User: The target is large ribosomal subunit protein uL23 from a Chloroflexota bacterium, possibly just one domain of it.

Target sequence: MSRSAAEVILGPVISEKSYAQSQLRKYTFRVAPDASKPEIARAIEEHYEAQGVKVESVNTLHVRGKDKRLGMRGAPGRTKNWKKAVVTLAEGQNLPDLFGSL

Starting nanobody, numbered sequentially: QVQLVESGGGLVQAEGSLRLSCLVSGDASGALEAGWYRQAPGKQREFVARITVSGKTDYADSVRGRFTISKDNSKKTLYLQMGSLQPEDTAVYYCRLKAFRDYWGQGTQVTVSS

The predicted pose of the binder on its target:
């Protein structure tokens, strides 16, 4: 019935802003464009279930694709639209690292 | 500060084996996956293998069945077991950790002679 967490959470947003926010328990992800806030929260908690991660809030933003030239001399085109989610964890929690450490 | 230190490279004959290690130190909170990439002289860096937090693995077609990625959580170490090595596997191998920053190691040379 529900799709897997990997289908909802597509990857981290890698930027200096997202890194700075991660220091405040706010983690920025690319998510499926049709994912709802409750679905995103559930996906994060399911992905980190063994570590007991609890989501306090989710804020989403639709990101419009950027205009670009396709190919070396190609016609104008546009990168795909995507959805950004900023997930805030409950007080006293951080996302674990790859090895399960907090 | 996150540091990635690769080791285990060297010279090996064709059909030989090597195990690469990548020791991860520092605060890598939020890392979703890690992996190995390689770069031969004059070529672009290419994907070799990756492993997620949950242990799911994926491999480039050119190494599938010959290489195995793994991790040891207690030692905070990522491994790449390379078997049936061929001269075309010669490259500098890099460890990568994908968190809210992208971290790369310094690389370790693997040279496979015929």
């Amino acid at each position: 019935m529900s799709r897997s967490a990997a289908e909802v959470i597509l990857g981290p947003v890698i930027s200096e802003k997202s890194y700075a926010q991660s220091q405040l328990r706010k983690y920025t992800f690319r998510v499926a464009p049709d994912a709802s806030k409750p679905e995103i929260a559930r996906a994060i908690e399911e992905h980190y279930e063994a570590q007991g991660v609890k989501v306090e809030s989710v804020n989403t933003l639709h990101v419009r694709g950027k205009d670009k030239r396709l190919g070396m001399r190609g016609a104008p085109g546009r990168t795909k639209n995507w959805k950004k989610a900023v997930v805030t964890l409950a007080e006293g929690q951080n996302l674990p690292d790859l090895f399960g450490s907090l | 500060q996150v540091q990635l230190v690769e080791s285990g490279g060297g010279l090996v004959q064709a059909e030989g084996s090597l195990r690469l290690s990548c020791l991860v130190s520092g605060d890598a909170s939020g890392a979703l996956e890690a992996g190995w990439y390689r770069q031969a002289p004059g070529k672009q860096r290419e994907f070799v293998a990756r492993i997620t937090v949950s242990g799911k693995t994926d491999y480039a077609d050119s190494v599938r069945g010959r290489f195995t990625i793994s991790k040891d959580n207690s030692k905070k170490t990522l491994y790449l077991q390379m078997g049936s090595l061929q001269p075309e596997d010669t490259a500098v191998y890099y460890c990568r950790l994908k968190a809210f920053r992208d971290y790369w190691g310094q690389g370790t040379q693997v040279t496979v002679s015929s």

Model: All structures and binding outcomes here are computational predictions, not assay results.

User: What does L32H/F100N do to the nanobody?

Model: These CDR1 and CDR3 residues have no assignable contacts, since the starting design lacks a reliable pose. The pair is predicted to be harmful. Both mutations make hydrophobic sites more polar, but the variant's placement is also uncertain, leaving the cause unclear.

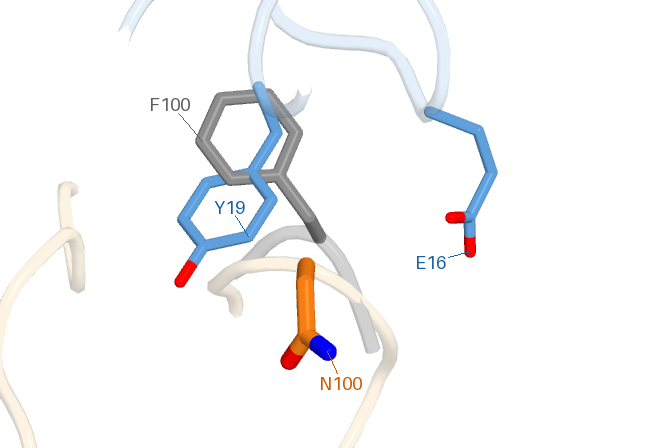
F100N near target E16 and Y19, with the earlier binder overlaid on the variant's pose; old side chains are gray, new ones orange and target residues blue. The close-ups each come from a single predicted structure, whose polar contacts are dashed; a bond that most other predictions lack is treated as absent in the text.

User: And F100I alone?

Model: Replacing the ring with a branched aliphatic chain is also predicted to be harmful. No dependable pose emerges to explain why.

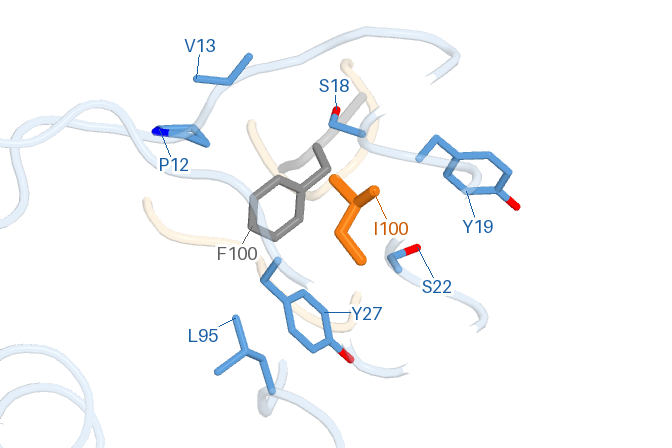
F100I with target P12, Y19 and Y27.

User: What about S29R/F100L?

Model: This adds charge to CDR1 and puts leucine in CDR3. It is predicted to be harmless but no real gain, and the pose remains unresolved.

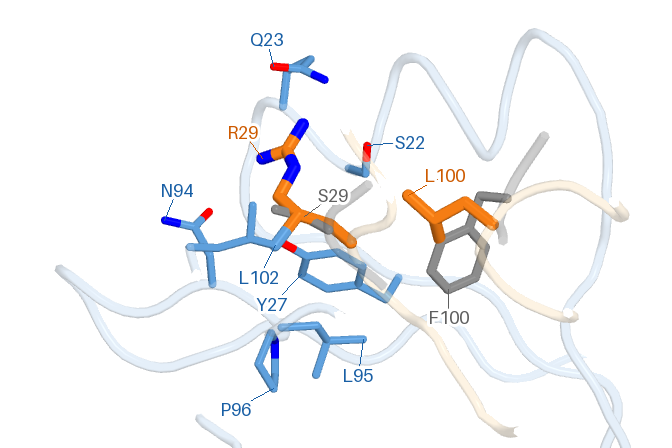
S29R/F100L with target S22, Y27 and L95.

User: Suppose the ring stays, with F100Y?

Model: The extra hydroxyl is predicted to be harmful, though there are no trustworthy contacts to blame.

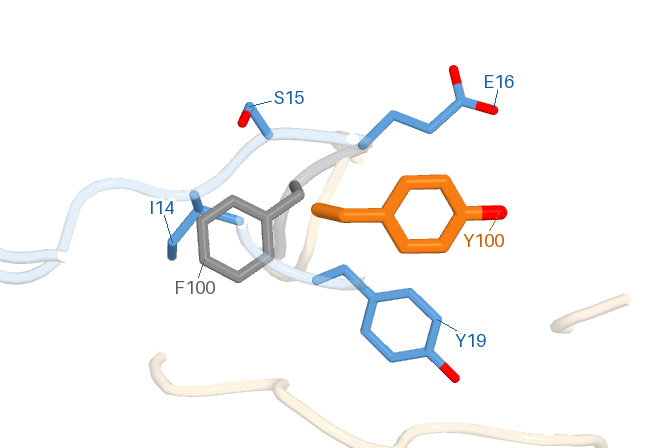
F100Y near target I14, E16 and Y19, with the earlier binder overlaid.

User: How does Y103P fare, at the end of CDR3?

Model: It is predicted to be harmful. Proline restricts the backbone and might distort the loop, but without a settled pose that is speculation.

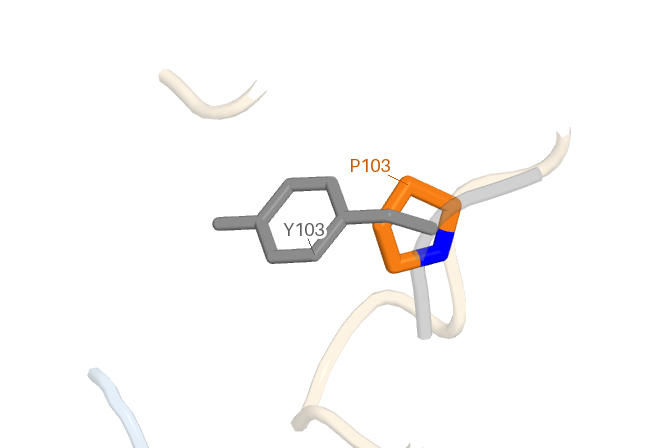
Y103P, with no target residue close enough to draw.

User: And S29T/V53H, in CDR1 and CDR2?

Model: Together they are predicted to be harmless, changing little. The nanobody still has no clear placement.

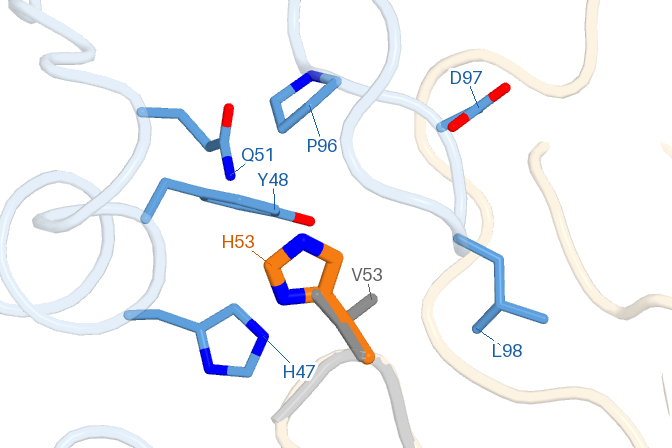
V53H with target H47, Y48 and L98.

User: What about I51S?

Model: This small, polar replacement in CDR2 is predicted to be harmless, with no convincing pose before or after. The starting sequence remains the working design.

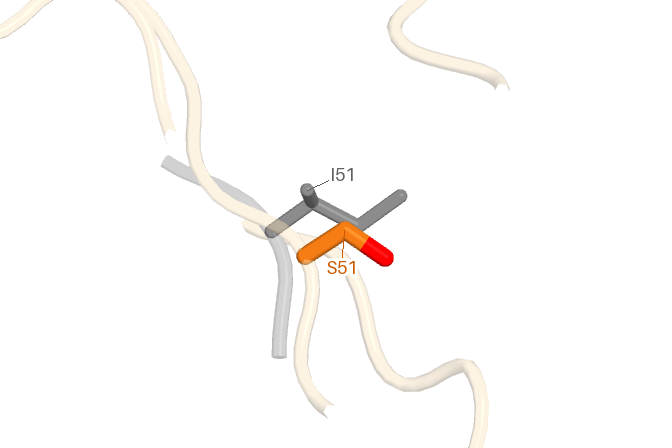
I51S, with no target residue within drawing range.

User: What happens with S54L/F100M?

Model: Neither the CDR2 serine nor the CDR3 phenylalanine has a defined partner. The pair is predicted to be very helpful and becomes the working design.

A credible pose appears, with binder L54 against target I9, F29, H47 and Y48, and binder M100 against target E16 and Y19. Leucine plausibly fills a hydrophobic patch that serine cannot, while flexible methionine may adapt to the tyrosine ring. Neither mutation is tested alone, so they share the credit.

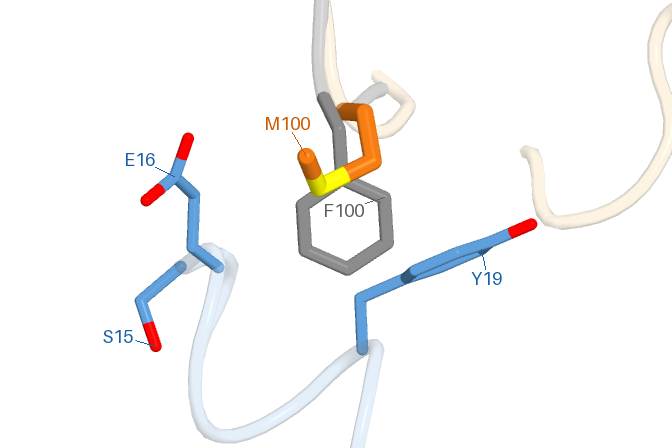
F100M near target S15, E16 and Y19, with the earlier binder overlaid.

User: How about S29T/G30L/E33L in CDR1?

Model: Binder S29 grazes target D97, and the G30 backbone hydrogen-bonds to that aspartate. Binder E33 lightly touches target P12, I14 and L98. The combination is predicted to be very harmful, and the pose becomes unreliable. Leucine may not accommodate the backbone shape that glycine allows, though the other mutations could contribute.

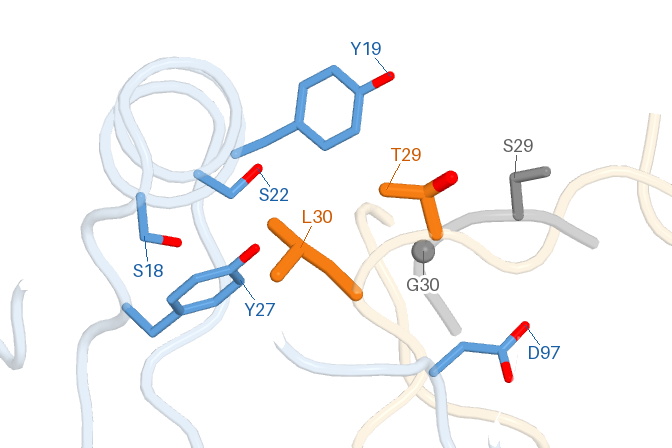
S29T/G30L with target Y19, Y27 and D97.

User: And L32I?

Model: Binder L32 rests on target P12 and I14. Its isomer is predicted to be very harmful. The pose shifts, taking I32 to target H47 and Y48. CDR1 makes new contacts, but binder T52 loses target P12, and binder L54 loses target I9 and F29. Branching nearer the backbone probably fits the original site poorly, despite similar hydrophobicity.

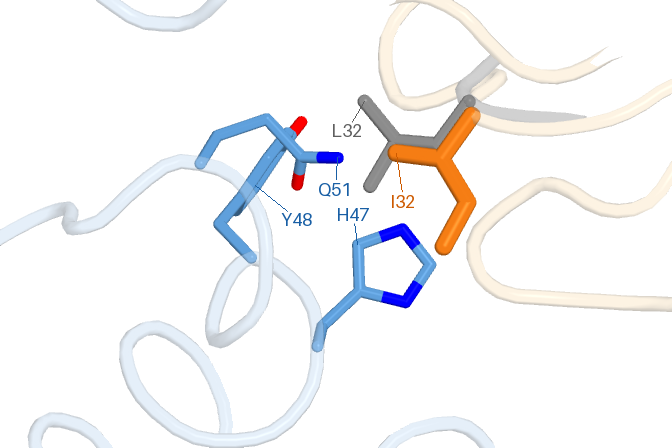
L32I near target H47, Y48 and Q51, with the earlier binder overlaid.

User: What does K56R/L97N/M100L do?

Model: Binder K56 lies against target L10, binder L97 brushes target L98 and F99, and binder M100 meets target E16 and Y19. Changing all three is predicted to be very harmful, and no reliable pose survives. Polar asparagine may be unwelcome beside those hydrophobic residues, but no single mutation can be blamed.

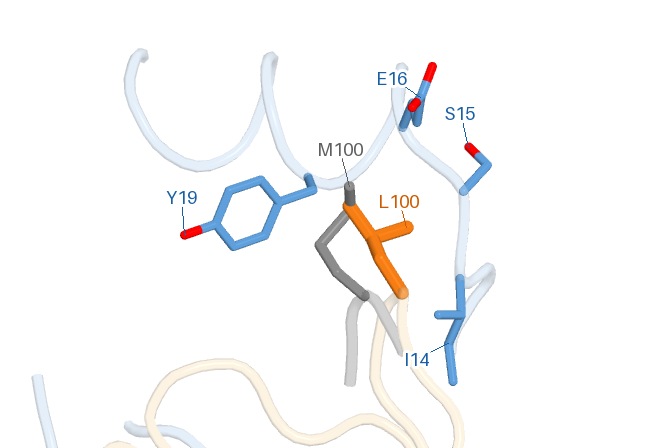
M100L near target I14, E16 and Y19, with the variant overlaid on the earlier pose.

User: What about T52Y?

Model: Binder T52, in CDR2, contacts target P12. Tyrosine is predicted to be helpful and joins the working design. It spreads across target L10, G11 and P12, while binder K56 gains target A6 and binder M100 gains target S15. A broad ring likely suits this strand, where glycine leaves the backbone exposed.

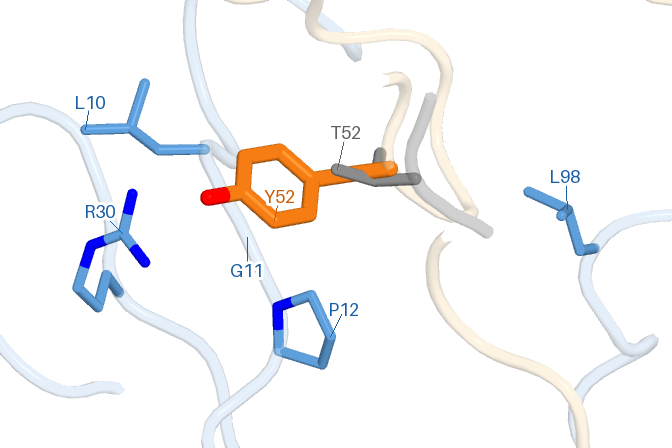
T52Y with target L10, G11 and P12.

User: And A31R?

Model: Binder A31 shares a backbone-to-backbone hydrogen bond with target L98. Arginine is predicted to be very harmful. Yet it keeps that bond, forms a salt bridge with target D97 and hydrogen-bonds to target S101, as binder K76 now does too. Binder M100 loses target S15, which hardly explains the drop. More polar contacts need not mean a better design.

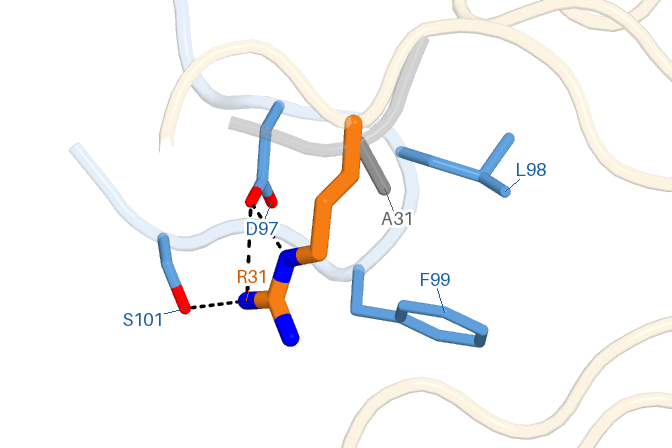
A31R with target D97, L98 and S101.

User: How does G55D turn out?

Model: Binder G55 only skims target A6. The mutation is predicted to be helpful and is carried forward. D55 settles against target H47 and binder L54 reaches target A5, although binder Y52 loses target L10 and binder V53 loosens from target L98. Aspartate may complement the polar histidine ring, but no salt bridge is modelled.

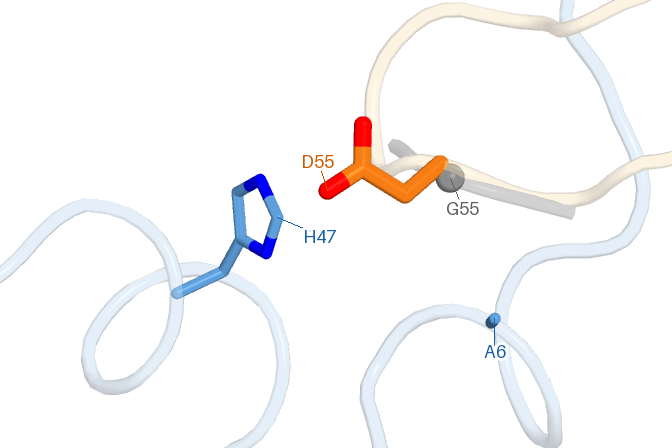
G55D with target A6 and H47.

User: What about A28V/A31V/V53I?

Model: Binder A28 grazes target D97, and binder A31 has its backbone bond to target L98. Binder V53 loosely borders target P12, F29, Y48 and L95 through L98. The trio is predicted to be helpful and enters the working design.

Binder V31 keeps its bond, adds a backbone hydrogen bond to target D97, and nestles against target L98 and F99. Binder I53 presses on target P12 and D97, while V28 stays peripheral. Binder I51 and L97 also gain packing on target L98 and F99, respectively. Modest hydrophobic growth probably fills gaps along this loop, though individual contributions cannot be separated.

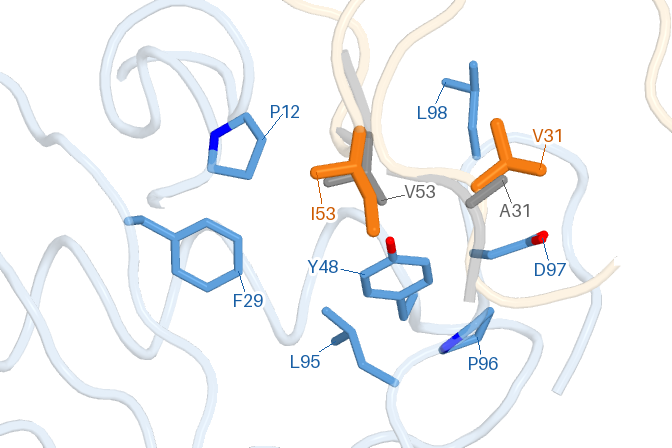
A31V/V53I with target P12, D97 and L98.

User: And S29R/A34K/K56I?

Model: Binder S29 and A34 just reach target D97 and L98, respectively, while binder K56 lies on target A6 and L10. This variant is predicted to be very harmful, leaving no dependable pose. A long, charged lysine may crowd the hydrophobic surface near target L98, but the mutations are not tested separately.

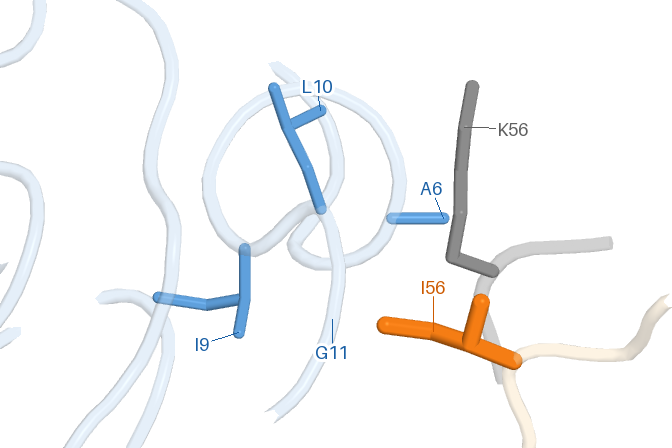
K56I with target A6, I9 and L10.

User: What does S29K/I53T/L54M do?

Model: Binder S29 brushes target D97, I53 contacts target P12 and D97, and L54 sits among target A5, I9, F29, H47 and Y48. The set is predicted to be harmful.

Binder K29 remains peripheral, T53 moves to target I9, G11 and F29, and M54 trades target F29 for A6. Binder K56 gains hydrogen bonds to the target backbone, but binder I51, Y52 and D55 lose target L98, P12 and H47, respectively. Disturbed CDR2 packing may outweigh the gains.

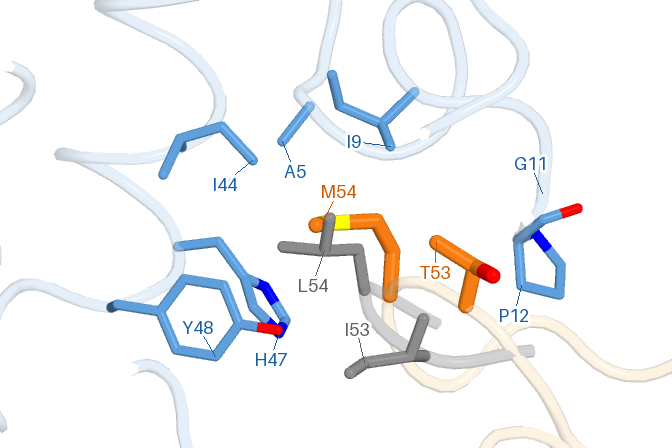
I53T/L54M with target I9, P12, H47 and Y48.

User: Which design is best overall, and what does this target want?

Model: The best carries A28V/A31V/T52Y/V53I/S54L/G55D/F100M. It is predicted to be far better than the start, with a confidently modelled interface.

Final sequence: QVQLVESGGGLVQAEGSLRLSCLVSGDVSGVLEAGWYRQAPGKQREFVARIYILDKTDYADSVRGRFTISKDNSKKTLYLQMGSLQPEDTAVYYCRLKAMRDYWGQGTQVTVSS

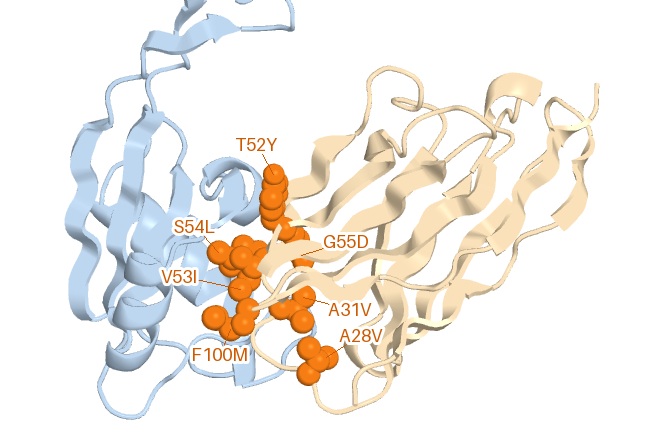
The final complex, with the target pale blue, the binder pale orange and mutated side chains as orange spheres.

The predictions favor close, mostly hydrophobic packing led by CDR2: leucine at binder 54 for target I9, F29, H47 and Y48, an aromatic ring at 52 over target G11 and P12, isoleucine at 53 beside target P12, and aspartate at 55 against target H47.

In CDR1, they favor glycine at 30 and a compact valine at 31, whose backbones hydrogen-bond to the target's D97–L98 segment, plus leucine at 32 on target P12 and I14. Binder M100 covers target Y19, and framework V24, K71 and N73 surround target F99. Support for binder positions 30, 53, 54 and 100 comes from combined mutations, so it is less certain.

The predictions argue against isoleucine at binder 32 and arginine at 31. More tentatively, they discourage bulk at 30, lysine at 34, a polar residue at 97, and trading CDR2 packing for extra hydrogen bonds.